# Designing a nanobody against a Trm112p-like protein

The target is a Trm112p-like protein from Sar, and the sequence used may be a single domain of it.

Target: MRLLTHNLLMCNRKQCTGGFPLRIVLDTDIDKDAQSVEESEFRPEFIQHLLPKLDWEALYKTAQELNLSPGVPPSYSEEDKKDENFLRAVHDVVMDVHILEGKLVCPNCNREYPVSKGIPNMLLTNDEV

Starting nanobody: EVQLVESGGGLVQPGGSLRLSCAASDYLSNLFLVGWYRQAPGKGREFVAAILWNGLTIYADSVKGRFTISRDNSKNTVYLQMNSLRAEDTAVYYCAAELLSDPSVTYWGQGTQVTVSS

Backbone model:
């Protein structure tokens, strides 16, 4: 799961409102294999137009909780949107950082969504719909 | 591995419209994103539009308001509706996709020619 994906996910339960961001809990039985960096092609214009779609506060806090180095700054300016170094820093976090094994936990209702082989299972049971 | 096949290119007059299609060999639900890129002769490949797995769309400024990216999951096909075409839209248009399961690889179609001339 890309961190971009995480930033766009929220709790799927119908009775839950505002379950965002989902808390990332890495699988501690599999040391550093629960998180990886997978380099992808940098497309600065794509990242530039992606910026207003991101929840920046959630991204910043998630990057800190995962101990990313470098991460992203706590905020950005209109000048930063034109800075290729800033756009590359965003790309390296949202596109290239992956969660492979663990779970996503709703901060509101504590519903757990497993992540396995980089894929979040966001499916609900019939009684949850 | 996914294969992408573009279609719908051709010759059109300025102000005209075309709809490009990108047929994927895999379910669209297995793709992280599908994008359109274009390359004019002697220029680098430039971003046009993308649609993410959740339906979020992203457009280059040069096409915003004129082009619309969409998808049909039942046909495993992504579309680019191009309206109000201009001479500067003349290029080879490429479809590109990334898998949810293997984001390190970008898959490219062979491209389709769009020519805007009077």
């Amino acid at each position: 799961m890309r961190l971009l994906t995480h930033n766009l996910l929220m709790c799927n339960r119908k009775q839950c409102t505002g379950g965002f961001p989902l808390r990332i809990v890495l699988d501690t039985d599999i040391d550093k294999d629960a998180q990886s960096v997978e380099e992808s092609e940098f497309r600065p214009e794509f990242i530039q137009h992606l910026l207003p779609k991101l929840d920046w506060e959630a991204l910043y806090k998630t990057a800190q909780e995962l101990n990313l180095s470098p991460g992203v700054p706590p905020s950005y300016s209109e000048e930063d949107k034109k800075d290729e170094n800033f756009l590359r820093a965003v790309h390296d976090v949202v596109m290239d950082v992956h969660i492979l094994e663990g779970k996503l936990v709703c901060p509101n209702c504590n519903r757990e969504y497993p992540v396995s082989k980089g894929i979040p299972n966001m499916l609900l049971t019939n009684d949850e719909v | 591995e996914v294969q992408l096949v573009e279609s719908g290119g051709g010759l059109v007059q300025p102000g005209g419209s075309l709809r490009l299609s990108c047929a994927a060999s895999d379910y669209l639900s297995n793709l992280f994103l599908v994008g359109w890129y274009r390359q004019a002769p002697g220029k680098g490949r430039e971003f046009v539009a993308a649609i993410l797995w959740n339906g979020l769309t992203i457009y280059a400024d040069s096409v915003k308001g004129r082009f619309t990216i969409s998808r049909d999951n039942s046909k495993n096909t992504v579309y680019l509706q191009m309206n109000s075409l201009r001479a500067e839209d003349t290029a080879v248009y490429y479809c590109a996709a990334e898998l949810l399961s293997d984001p390190s690889v970008t898959y490219w179609g062979q491209g389709t020619q769009v020519t805007v001339s009077s």

The target's site combines a helix near the N-terminus (L4, T5, L8), a second helix (E45, F46, H49, L50, K53), and charged loop residues such as R2 and R43. Numbering is sequential along each chain and follows no antibody scheme. Every structure and outcome here is computed, not measured.

Each candidate modifies the best design so far and is compared with it. Substitutions are always in the nanobody.

## I58P

I58, in CDR2, packs against the target's F46, H49 and L50. With proline here, the design ranks far worse, and no reliable complex is predicted. Proline probably covers less of this largely hydrophobic patch and may distort the backbone.

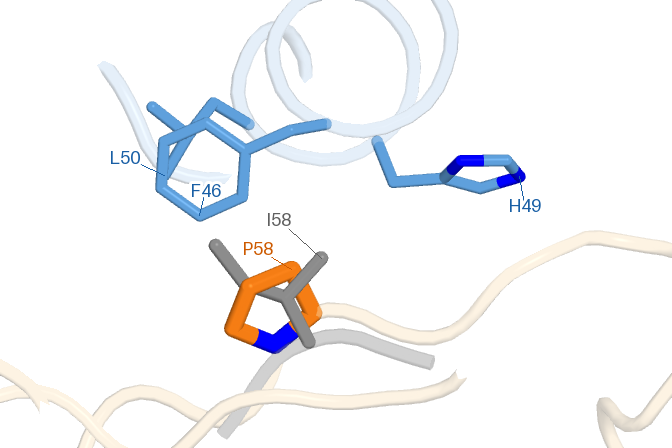
I58P beside target F46, H49 and L50, with the old side chain gray, the new one orange and target residues blue. Each close-up shows one of several predicted models, with close polar atoms joined by dashes; some don't hold up in repeat predictions, and the text doesn't count them.

## P103D

P103, in CDR3, touches target R2 and H98 and forms a backbone hydrogen bond to R2. Aspartate is predicted to be harmless but no improvement. It adds a hydrogen bond to R2's backbone but leaves H98, while binder L52 loses target F46. These changes may cancel.

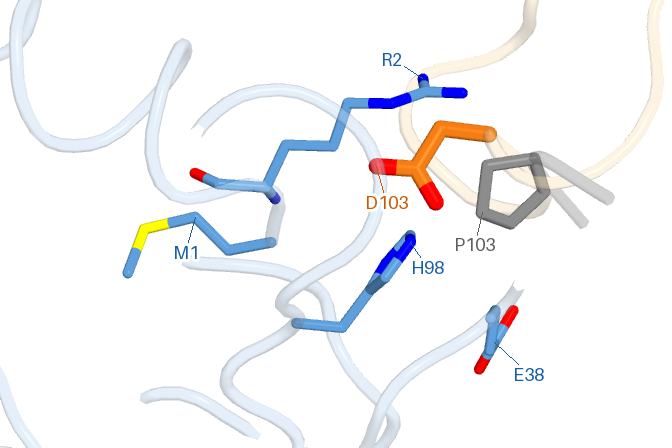
P103D with target R2, E38 and H98.

## L52M and W53K

In CDR2, L52 contacts target F46, and W53 lies against target T5 and L8. This candidate is expected to be a far weaker binder, with no dependable pose. Lysine's charge plausibly suits L8 poorly, but the two effects cannot be separated.

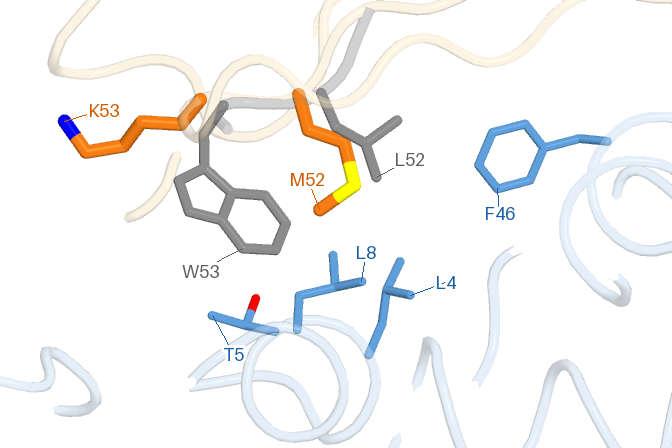
L52M and W53K with target L4, T5, L8 and F46.

## L56A

CDR2's L56 rests against target K53. Alanine is computed to be strongly unfavorable, and the model finds no convincing placement. A methyl group is probably too short to replace leucine's packing along the lysine.

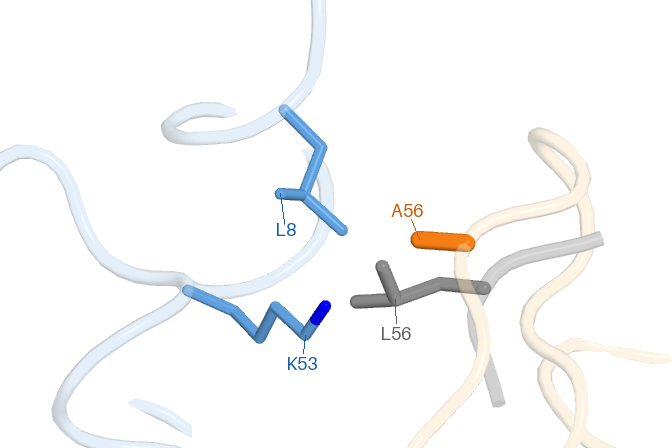
L56A with target L8 and K53.

## P103I

Isoleucine now replaces the proline that contacts target R2 and H98. The ranking hardly moves. I103 packs on target E38 and H98 and gives up R2. Elsewhere the binder gains contacts with target L9, E38 and I119 but loses two with F46. Position 103 appears tolerant, and the starting design remains the best so far.

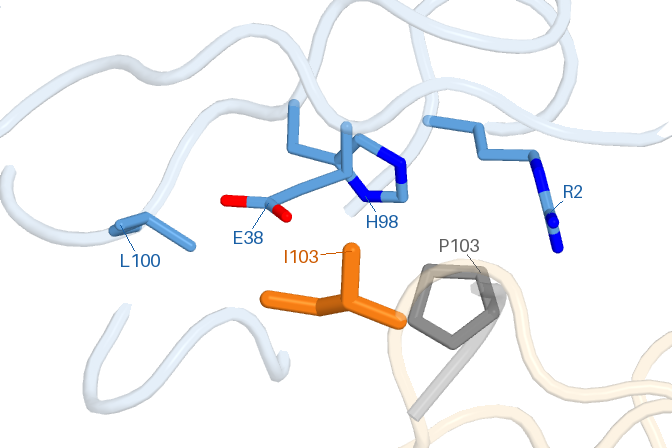
P103I with target R2, E38, H98 and L100.

## W53F and T106V

W53 covers target T5 and L8, while T106, in CDR3, hydrogen-bonds to target R43. Together the substitutions rank better, and both are carried forward.

F53 keeps T5 and L8 and adds target L9, whereas V106 only grazes R43. Binder N54 gains target L8, and binder L52 loses F46. The smaller ring may fit the N-terminal helix better, but neither substitution is tested alone.

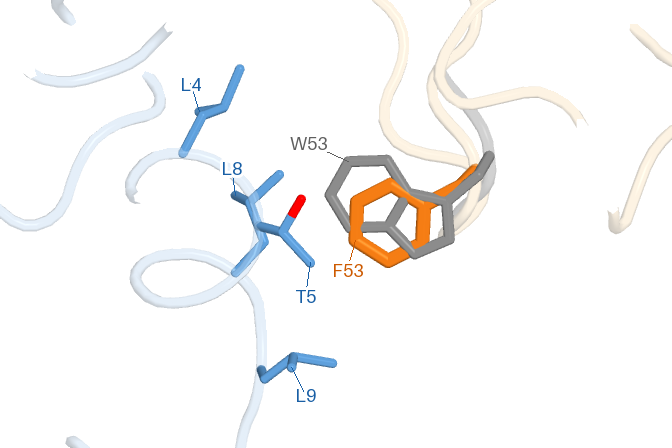
W53F with target L4, T5, L8 and L9.

## E98R

E98, in CDR3, forms salt bridges with target R2 and R43. Reversing its charge is predicted to be very harmful. No credible complex emerges, probably because a positive side chain now faces two arginines.

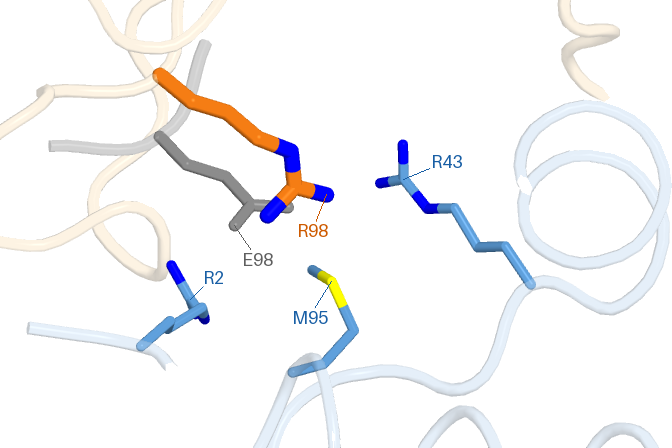
E98R with target R2, R43 and M95.

## A50P

A50, in CDR2, makes only marginal contact with target F46. Proline is computed to be roughly neutral and is not kept. It packs on F46, but binder D61 loses its backbone hydrogen bond to target H49, perhaps offsetting the gain.

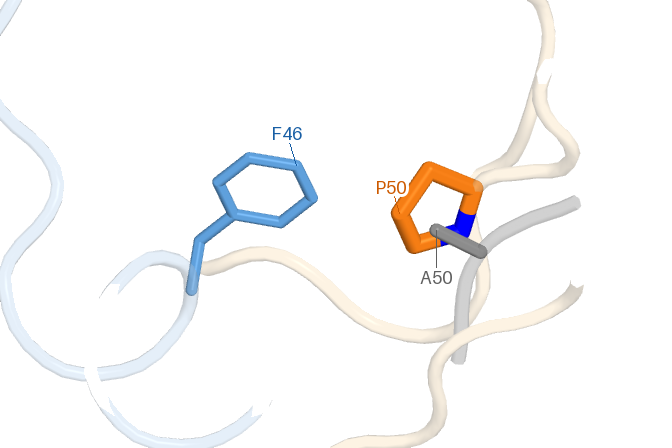
A50P with target F46.

## F53Q

F53 sits against target T5, L8 and L9. With glutamine, the nanobody is expected to be a weaker binder. Q53 makes no lasting contact, which suggests that a flexible, polar side chain cannot replace a ring against these leucines.

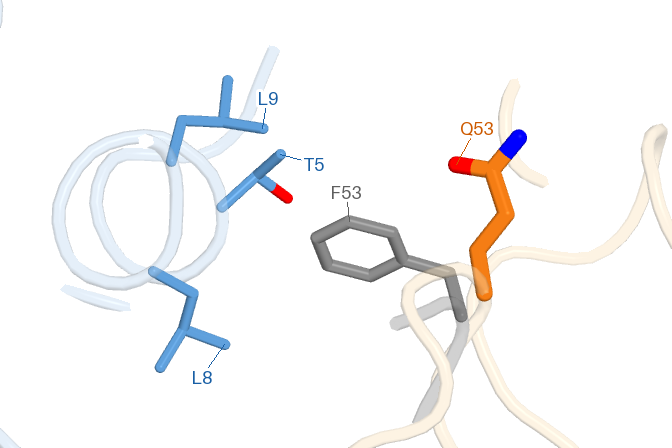
F53Q with target T5, L8 and L9.

## N54Y

N54, in CDR2, touches target L8. The tyrosine candidate ranks worse. Y54 finds no steady partner, binder F53 loses L8, and binder P103 loses its backbone hydrogen bond to target R2. The bulky ring may unsettle the loop.

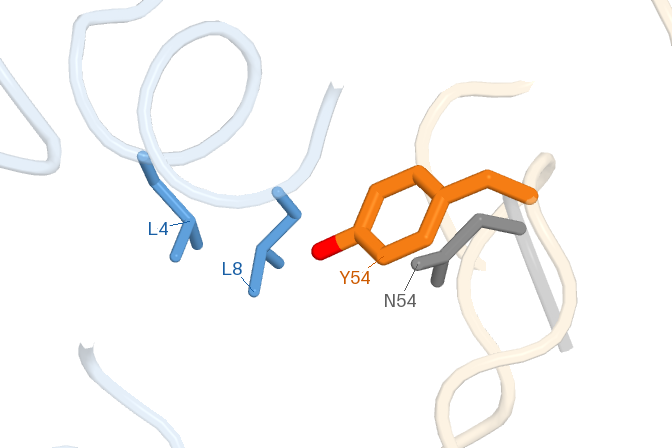
N54Y with target L4 and L8.

## L56V and E98N

L56 now packs on target L8 and K53, and E98 pairs with target R2 and R43. Changing both is computed to be highly unfavorable, leaving no trustworthy pose. Valine shortens the hydrophobic reach and asparagine removes the charge; either or both could be responsible.

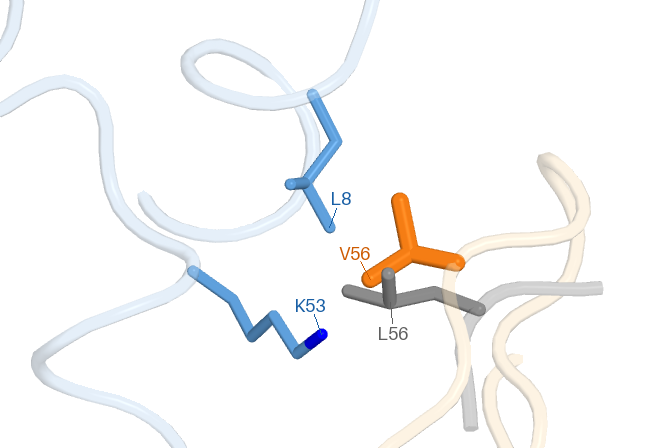
L56V with target L8 and K53.

## F53Y

Tyrosine adds a hydroxyl to the ring that contacts target T5, L8 and L9. The design ranks far worse, and its placement becomes uncertain. A polar tip may be hard to bury here, although the contacts do not explain why tyrosine fares worse than glutamine.

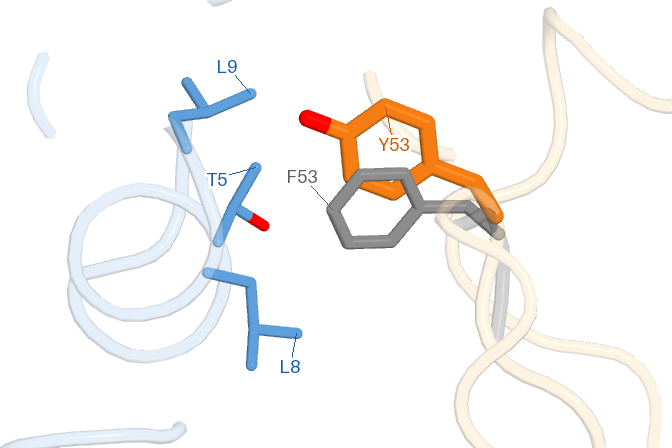
F53Y with target T5, L8 and L9.

## D102R

D102, in CDR3, has no persistent contact with the target. Arginine here is expected to make a much stronger binder, and this becomes the best design so far.

R102 forms a salt bridge with target E38 and packs on target L100. Binder L99 gains a backbone hydrogen bond to target R2, and binder S104 bonds to target E38 and H98. Binder P103 loses its bond to R2 and its packing on H98. The likely benefit is an opposite charge facing E38, together with a rearranged loop.

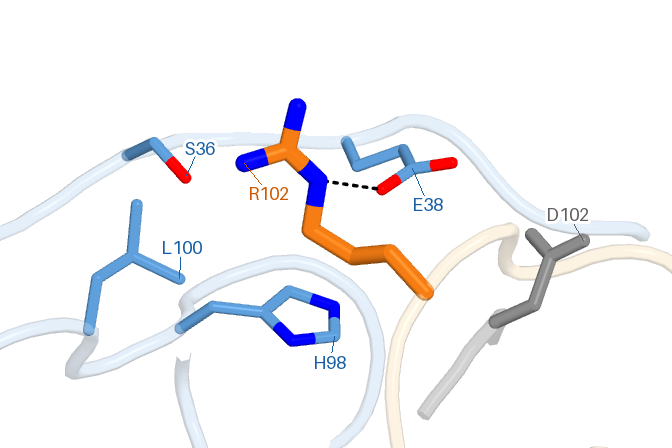
D102R with target S36, E38, H98 and L100.

## E98D

E98 bridges target R2 and R43, and aspartate shortens it by one carbon. The substitution is predicted to be helpful and is carried forward.

D98 pairs with R43 alone, and binder Y37 loses its hydrogen bond to that arginine. However, binder V106 now packs on R43, and framework W108 packs on and hydrogen-bonds to target E41. The shorter acid may let these neighbors approach while preserving the charge.

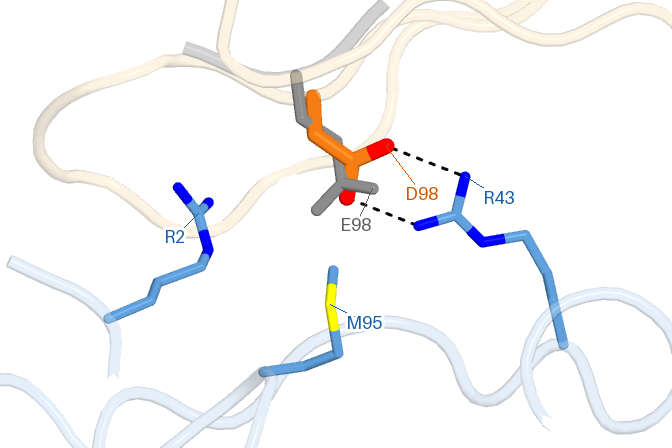
E98D with target R2, R43 and M95.

## A50P and I58T

A50 now packs on target F46, and I58 on target F46, H49 and L50. The pair ranks far worse and is dropped.

P50 retains F46, but T58 only brushes F46 and H49. Binder F47 and D61 lose backbone hydrogen bonds to target E45 and H49, respectively, despite some gains elsewhere. Because A50P alone is neutral in an earlier design, the smaller, more polar threonine is the likelier cause.

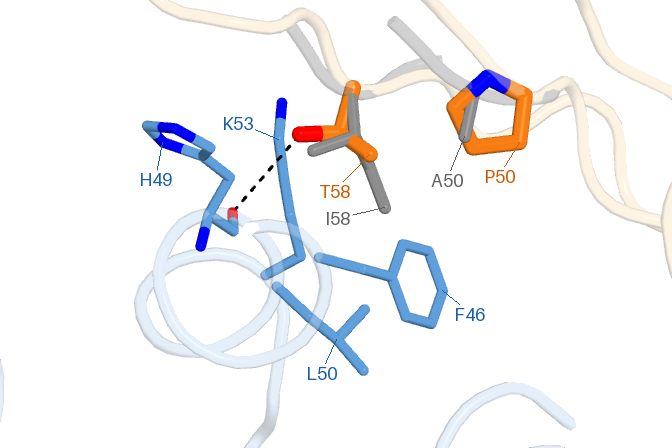
I58T and A50P with target F46, H49, L50 and K53.

## The best design

The overall best carries W53F, E98D, D102R and T106V. It ranks far better than the start, and its interface is predicted with confidence.

Final nanobody: EVQLVESGGGLVQPGGSLRLSCAASDYLSNLFLVGWYRQAPGKGREFVAAILFNGLTIYADSVKGRFTISRDNSKNTVYLQMNSLRAEDTAVYYCAADLLSRPSVVYWGQGTQVTVSS

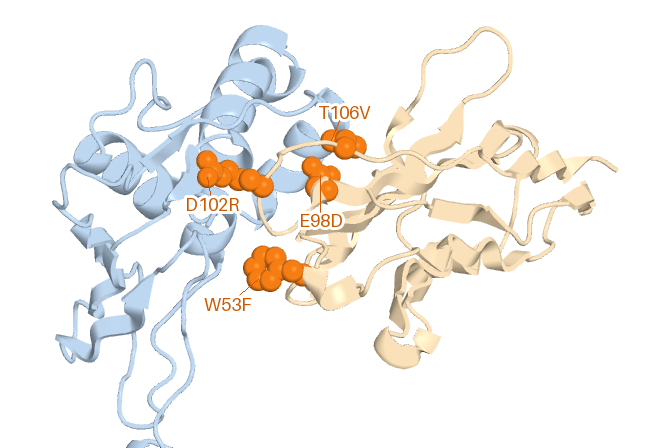
The final complex, with the target pale blue, the binder pale orange and side chains that differ from the start as orange spheres.

## What this target wants

Against the target's helices, the predictions favor hydrophobic CDR2 side chains: phenylalanine at binder position 53 against T5 and L8, leucine at 56 against L8 and K53, and isoleucine at 58 against F46, H49 and L50. Binder F32 and F47 add packing, though neither is varied.

Against the target's loops, they favor complementary CDR3 charges: an acid at binder position 98, preferably aspartate, facing R43, and arginine at 102 facing E38. Binder positions 50 and 103 tolerate the single substitutions tried, without gain.

The predictions argue against polar side chains at binder position 53, tyrosine at 54, trimming 56 to alanine, proline and probably threonine at 58, and a positive charge at 98.